Biochemist: One target phenylalanine catches my eye, lying against both the binder's opening loop and its third helix. The target is a SnoaL-like domain-containing protein from Actinomycetes, and its partner is a 63-residue minibinder.

Target: MTDTTRTGAGFDATYLSTWTEPDAGKRLALIEQMWAPHGSLHISSPALTLTGTADIAEHINRVHNDRIAGNGLTFSYDQRMESGDALLLRWSMTAPSGEVAGRGIDTVFRDVDGKVTRAYMFMGVN

Starting binder: SLNFDFSGFSEEDKRELREDAEAFVEFYESGELEKRGYAADPEQRRDARKIYEIFSQMLEQLQ

Predicted complex (target, then binder):
Amino acid sequence: MTDTTRTGAGFDATYLSTWTEPDAGKRLALIEQMWAPHGSLHISSPALTLTGTADIAEHINRVHNDRIAGNGLTFSYDQRMESGDALLLRWSMTAPSGEVAGRGIDTVFRDVDGKVTRAYMFMGVN
Amino acid sequence: SLNFDFSGFSEEDKRELREDAEAFVEFYESGELEKRGYAADPEQRRDARKIYEIFSQMLEQLQ
Repeated sequence: MTDTTRTGAGFDATYLSTWTEPDAGKRLALIEQMWAPHGSLHISSPALTLTGTADIAEHINRVHNDRIAGNGLTFSYDQRMESGDALLLRWSMTAPSGEVAGRGIDTVFRDVDGKVTRAYMFMGVN
Repeated sequence: SLNFDFSGFSEEDKRELREDAEAFVEFYESGELEKRGYAADPEQRRDARKIYEIFSQMLEQLQ
């Protein structure tokens, strides 16, 4: 971890926790903390648009249970780029063998209070 | 080597994404970073340039 700024360290770690926190109730609480109430998560593959924290949490639960907990994949951010209200996070899912099972980019837009209003998750971007 | 897959996005989602990316590209090209003092920080300049390059590629691929 190289981001030591108050805002960058806190946001990235908490946002990652919405996916990686083992307890589903805590994940929901983190999602409600991080996302604007009407925020939308747009996923390129599989084709999904999820509006509102309940729908976003249901999707994240499925990914968490299937890929992170179920297959033991480590989800992490490899690079951050931030300018204005845009935050781009390059991510990877790594198998227990150490091989990269998937890579992508999240493009995250936040409101003036720092809540995520729109995020576009691109799978298969190396 | 960035190749984006938009096939899962509705036409409305693509329009919203295009608007968000275009707003940043215009912000970058207008010199707004220098006007607001963001460009004084080398790390902020590097990040802004990288985002500009990524969004420019994205916009080309969105048609």

Structural biologist: That is the target's Phe122, part of a site made mostly of strands. All the structures and binding effects we discuss are computed, not measured.

Biochemist: Does Asp20Lys with Ala39Gly in the binder sacrifice binding strength?

Structural biologist: Yes, predicted strength falls sharply, and no reliable pose emerges. Asp20, in helix 1, forms a salt bridge with target Arg118, hydrogen-bonds to Tyr120 and touches Phe109. Lysine would plausibly repel that arginine. The binder's loop residue Ala39 has no steady contact.

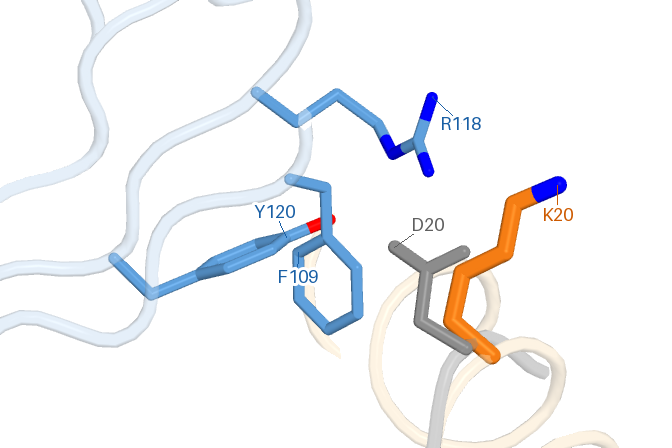
Asp20Lys overlaid near target Phe109, Arg118 and Tyr120, with the old side chain gray, the new orange and target residues blue. Throughout, dashed lines are the polar contacts of just the one model drawn; the description keeps to bonds found in a majority of the models.

Biochemist: Is the variant with Asp47Trp and Ile51His predicted to bind more strongly?

Structural biologist: No, far more weakly, with no convincing placement. Both original helix 3 residues touch target Met81. Asp47 also hydrogen-bonds to the target's Glu82 backbone, while Ile51 reaches its Leu88. Tryptophan probably forfeits that bond, and histidine brings polarity to a greasy patch.

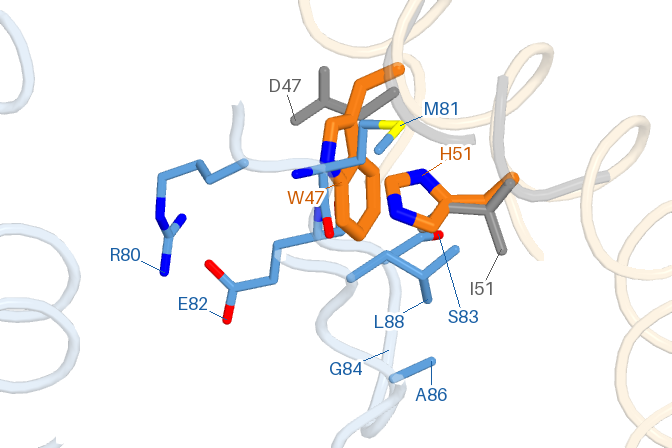
Asp47Trp and Ile51His overlaid near target Met81, Glu82 and Leu88.

Biochemist: Is Gly8Asn with Asp20Phe likely to strengthen binding?

Structural biologist: No, it probably weakens it greatly, leaving the pose uncertain. Gly8, in the opening loop, only grazes the target, so I suspect phenylalanine's inability to replace Asp20's polar bonds.

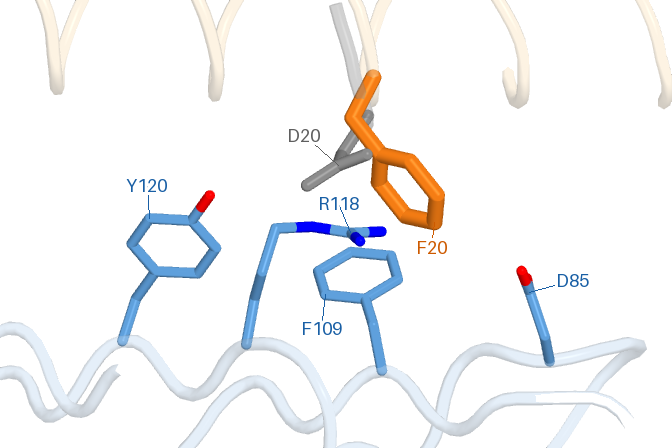
Asp20Phe overlaid near target Phe109, Arg118 and Tyr120.

Biochemist: Would ordering Phe9Leu with Lys50Phe give me a better binder?

Structural biologist: No, a far worse one is predicted, without a dependable pose. Phe9, in the opening loop, nestles against target His42, Ile43, Ser44, Tyr120 and Phe122, a space leucine may underfill. Lys50, in helix 3, rests on target Met81, and its replacement could also contribute.

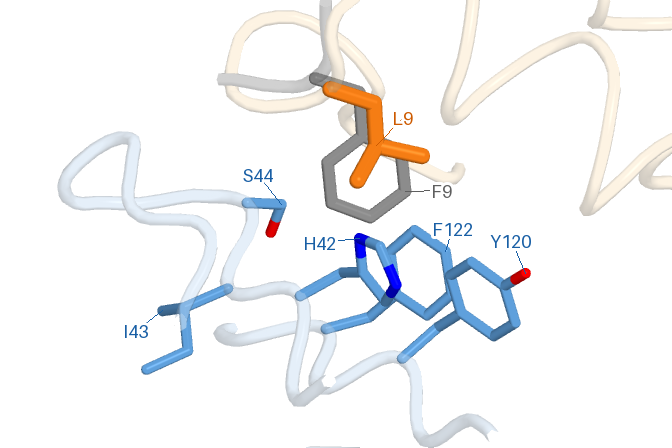
Phe9Leu beside target His42, Tyr120 and Phe122.

Biochemist: Would you expect Asn3Phe with Ile51Tyr to loosen the binder's hold?

Structural biologist: Yes, the modelled hold loosens drastically, and placement becomes unreliable. Loop residue Asn3 merely brushes the target, but Ile51 fits against target Met81, Glu82, Ser83 and Leu88, where tyrosine may be too bulky.

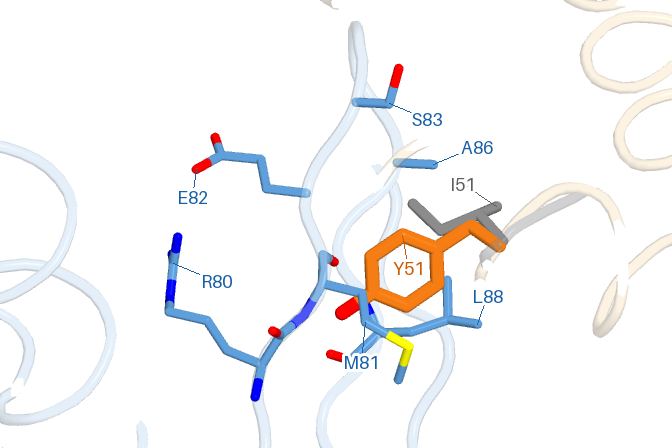
Ile51Tyr overlaid near target Met81, Ser83 and Leu88.

Biochemist: Is Glu16Asp with Asp20Pro bad news for binding?

Structural biologist: Yes, very bad news in the prediction, which finds no settled pose. Glu16 only skims the target. Proline removes Asp20's charge and probably distorts helix 1, which carries both positions.

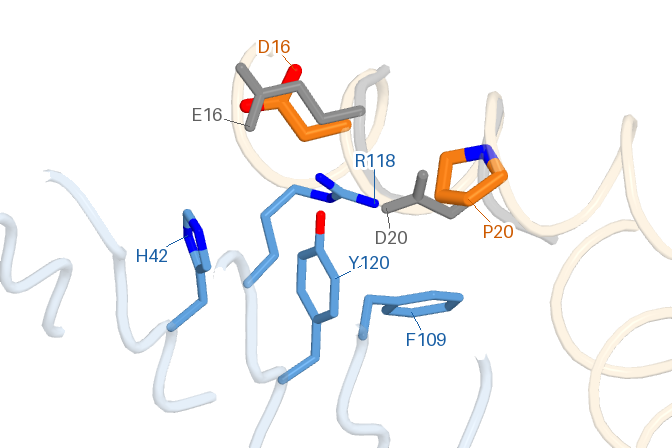
Glu16Asp and Asp20Pro overlaid near target His42, Arg118 and Tyr120.

Biochemist: Does Leu17Ser with Lys50Ser cost binding strength?

Structural biologist: Yes, the computed loss is large, with no trustworthy pose. Leu17, in helix 1, leans on target Tyr120, and Lys50 on target Met81. Serine is probably too short and polar to replace either contact.

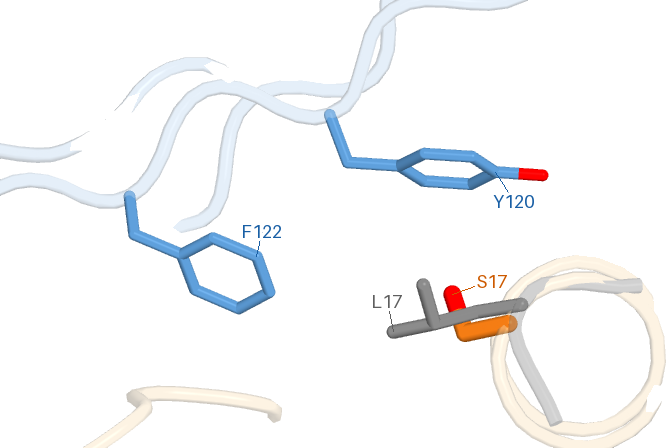
Leu17Ser overlaid near target Tyr120 and Phe122.

Biochemist: Is Phe9Asn with Asp47Val predicted to bind more strongly?

Structural biologist: No, it appears much weaker, and its position is unresolved. Asparagine lacks the ring that meets target Tyr120 and Phe122, while valine's side chain cannot hydrogen-bond to the target's Glu82 backbone. Either loss could matter.

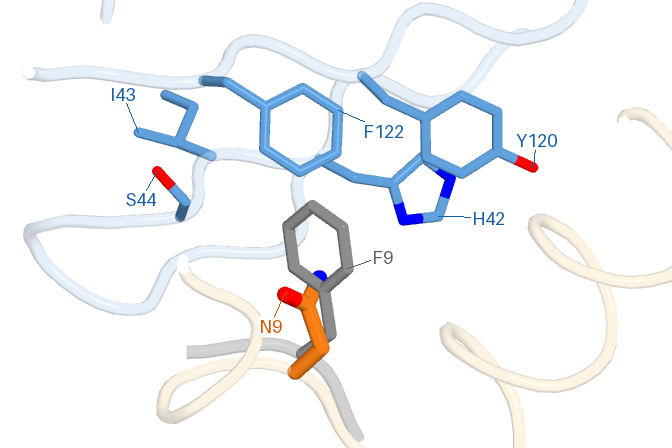
Phe9Asn overlaid near target His42, Tyr120 and Phe122.

Biochemist: Is Asp13Gln with Asp20Phe likely to improve binding?

Structural biologist: No, it probably weakens it severely, with no clear docking. Asp13 hydrogen-bonds to target His42 and Thr49, so changing it alongside Asp20 may undo both polar anchors of helix 1.

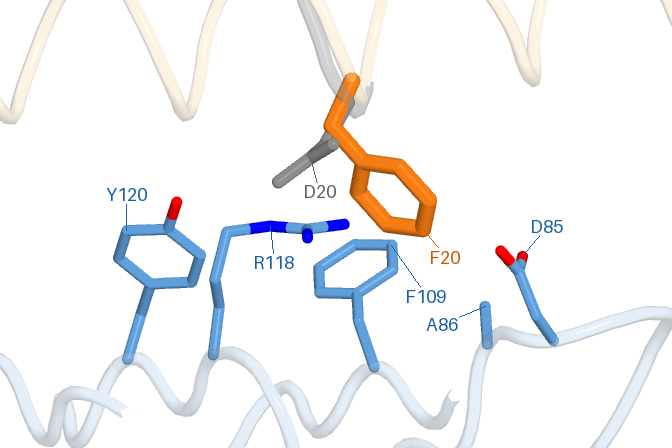
Asp20Phe overlaid near target Phe109, Arg118 and Tyr120.

Biochemist: Would Asp5Asn with Asp20Tyr give me a better binder than I have now?

Structural biologist: No, a roughly equivalent one is predicted, in a different pose. Tyr20 lies against target Gly104, Ile105 and Met123, hydrogen-bonding to the backbone of Ile105, Phe122 and Met123, which may offset the lost salt bridge. Binder loop position 5 loses its faint contacts. The start remains the best design so far.

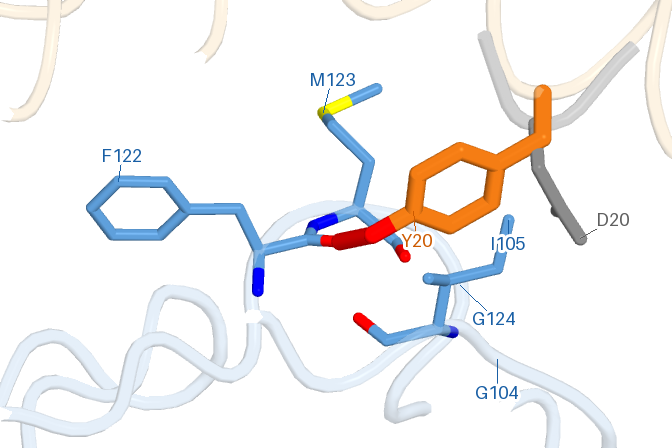
Asp20Tyr in the variant's pose, beside target Ile105, Phe122 and Met123.

Biochemist: Would you expect Leu17Phe with Asp20Ile to loosen the hold?

Structural biologist: Yes, I expect a much looser hold, and no pose is credible. Phenylalanine may crowd target Tyr120 where leucine fits, and isoleucine cannot pair with target Arg118.

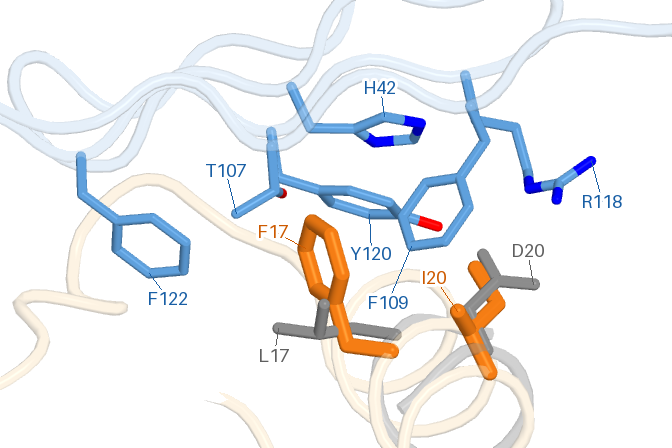
Leu17Phe and Asp20Ile overlaid near target Arg118, Tyr120 and Phe122.

Biochemist: Is Phe9Leu with Asp41Thr bad news?

Structural biologist: Yes, predicted binding is weaker, and the pose changes. Leu9 meets target Gln79 instead of the aromatic patch, suggesting that the ring helps position the binder. Binder loop position 41 has no steady contact either way.

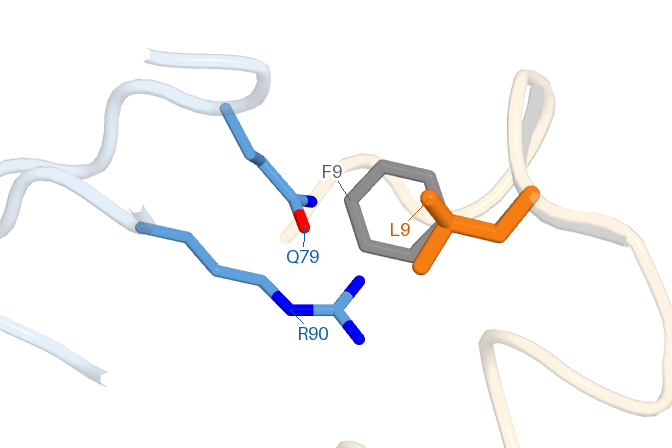
Phe9Leu in the variant's pose, beside target Gln79 and Arg90.

Biochemist: Does Asp20Ala with Ile51Phe sacrifice strength?

Structural biologist: Yes, modelled strength drops as the pose shifts. Ala20 only grazes target Phe109, while Phe51 keeps target Met81 and Leu88 but trades Glu82 and Ser83 for Gln79, Arg80 and Arg90. The binder's Glu16 and Asp13 take over bonding to target Arg118 and Tyr120, apparently without fully compensating.

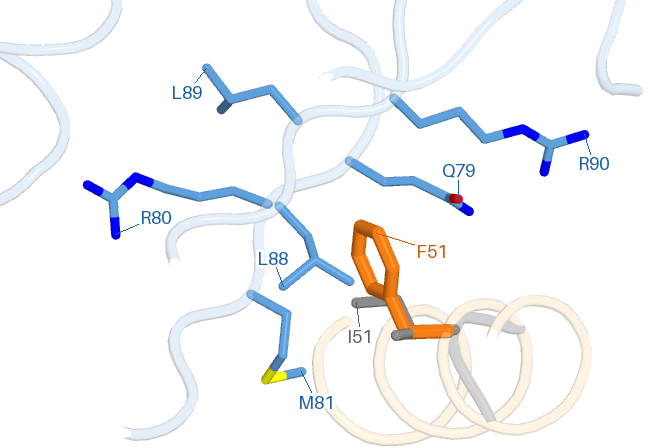
Ile51Phe in the variant's pose, beside target Met81, Leu88 and Arg90.

Biochemist: Is the variant with Lys50Trp and Phe55His predicted to bind more tightly?

Structural biologist: No, far more weakly, with no secure placement. Phe55, in helix 3, covers target Leu88 and Phe109, a hydrophobic surface that probably suits histidine poorly. Tryptophan may also be too large beside target Met81.

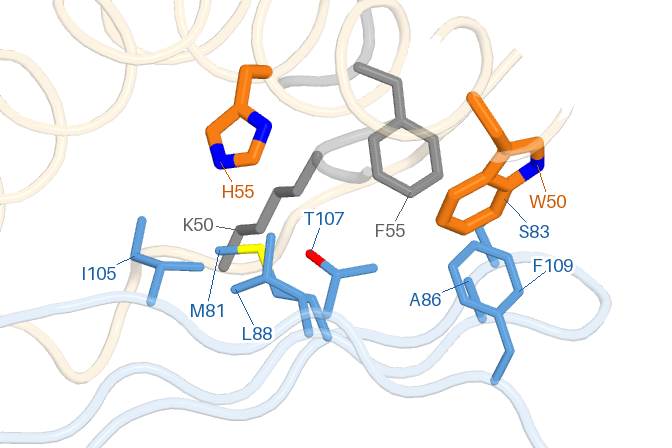
Lys50Trp and Phe55His beside target Met81, Leu88 and Phe109.

Biochemist: Is Asp5Phe with Phe9His likely to strengthen binding?

Structural biologist: No, it probably weakens it. The binder sits differently, with His9 hydrogen-bonding to target Gln79 and Phe5 finding no steady partner. A smaller, polar ring seems a poor replacement for Phe9 against the target's aromatic patch.

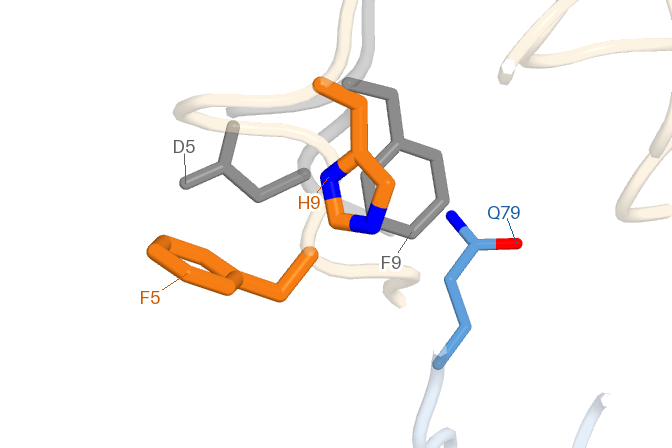
Asp5Phe and Phe9His in the variant's pose, with target Gln79.

Biochemist: Would ordering Asp41Thr with Lys50Leu give me a better binder?

Structural biologist: Yes, a far better one by prediction, and both substitutions carry forward into the best design so far. Leu50 touches target Met81 as lysine does, plausibly offering a better hydrophobic match without the charge. Thr41 makes no steady contact, but nearby binder Tyr38 now meets target Gly84. Neither substitution appears alone, so the credit stays with the pair.

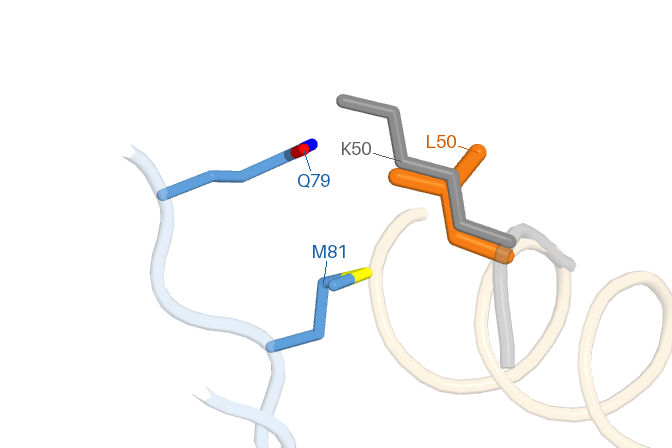
Lys50Leu beside target Gln79 and Met81.

Biochemist: Would you expect Leu2Met with Asp20Ile to loosen that design's hold?

Structural biologist: Yes, the predicted hold is much weaker, and the pose is uncertain. Loop residue Leu2 rests on target Val125, and methionine is a mild change there. Losing Asp20's bonds to target Arg118 and Tyr120 seems the likelier cause.

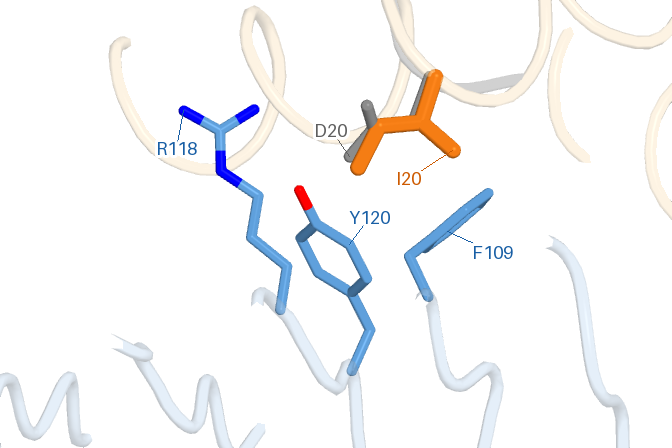
Asp20Ile overlaid near target Phe109, Arg118 and Tyr120.

Biochemist: Is Glu16Arg with Leu50Met bad news for binding?

Structural biologist: No, it's good news: predicted binding improves, making this the best design so far. Met50 keeps the contact with target Met81. Arg16 brushes target His42 and Tyr120, as glutamate does, and also Ser40. Such similar contacts don't explain the gain.

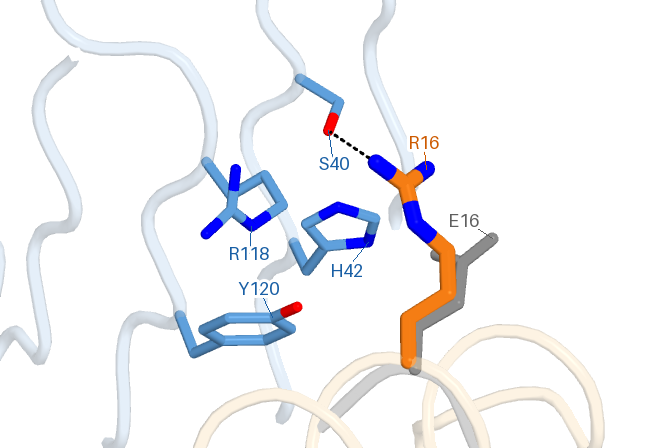
Glu16Arg beside target Ser40, His42, Arg118 and Tyr120.

Biochemist: Does Asp5Ser with Phe24Leu sacrifice binding strength?

Structural biologist: Yes, the predicted loss is large. Phe24, in helix 1, touches target Ser83 and Ala86, whereas leucine touches Ala86 and Phe109. Binder Asp13 also loses its packing against target Thr49, and binder Phe55 against target Ala86. Ser5 keeps the same faint contacts, so I suspect the missing ring.

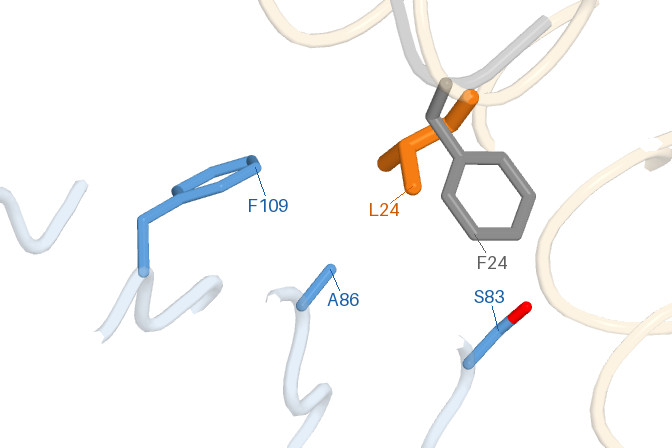
Phe24Leu beside target Ser83, Ala86 and Phe109.

Biochemist: Which design ranks highest overall?

Structural biologist: The one carrying Glu16Arg, Asp41Thr and Lys50Met relative to the start, with far better predicted binding and a confidently modelled interface.

Its sequence: SLNFDFSGFSEEDKRRLREDAEAFVEFYESGELEKRGYAATPEQRRDARMIYEIFSQMLEQLQ

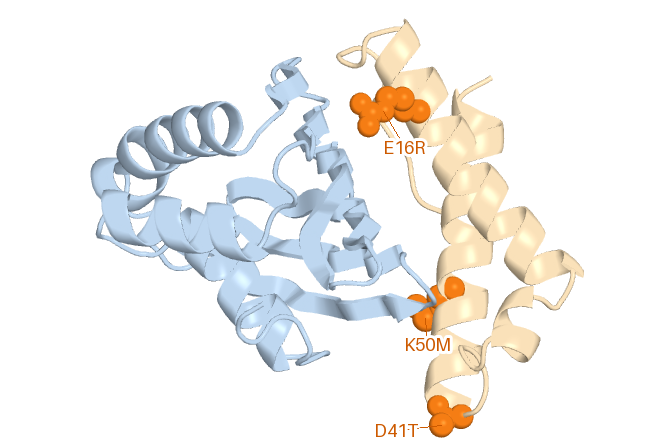
The final complex, with the target pale blue, the binder pale orange and side chains differing from the start as orange spheres.

Biochemist: So what does this target want from a binder?

Structural biologist: The predictions favor hydrophobic packing held in place by polar anchors. Binder Phe9 fills the patch around target Tyr120 and Phe122, supported by the binder's Phe4, Phe6, Leu17 and Met58. Methionine or leucine at binder position 50 suits target Met81, while binder Phe24, Ile51, Ile54 and Phe55 cover the neighboring surface. Binder aspartates supply the anchors: position 13 to target His42 and Thr49, 20 to Arg118 and Tyr120, and 47 to the Glu82 backbone.

They disfavor replacing the binder's phenylalanines at 9, 24 or 55, putting rings at 50 or 51, and losing Asp20, where only the tyrosine variant breaks even, in another pose. Because the substitutions come in pairs, each single-position preference remains an inference.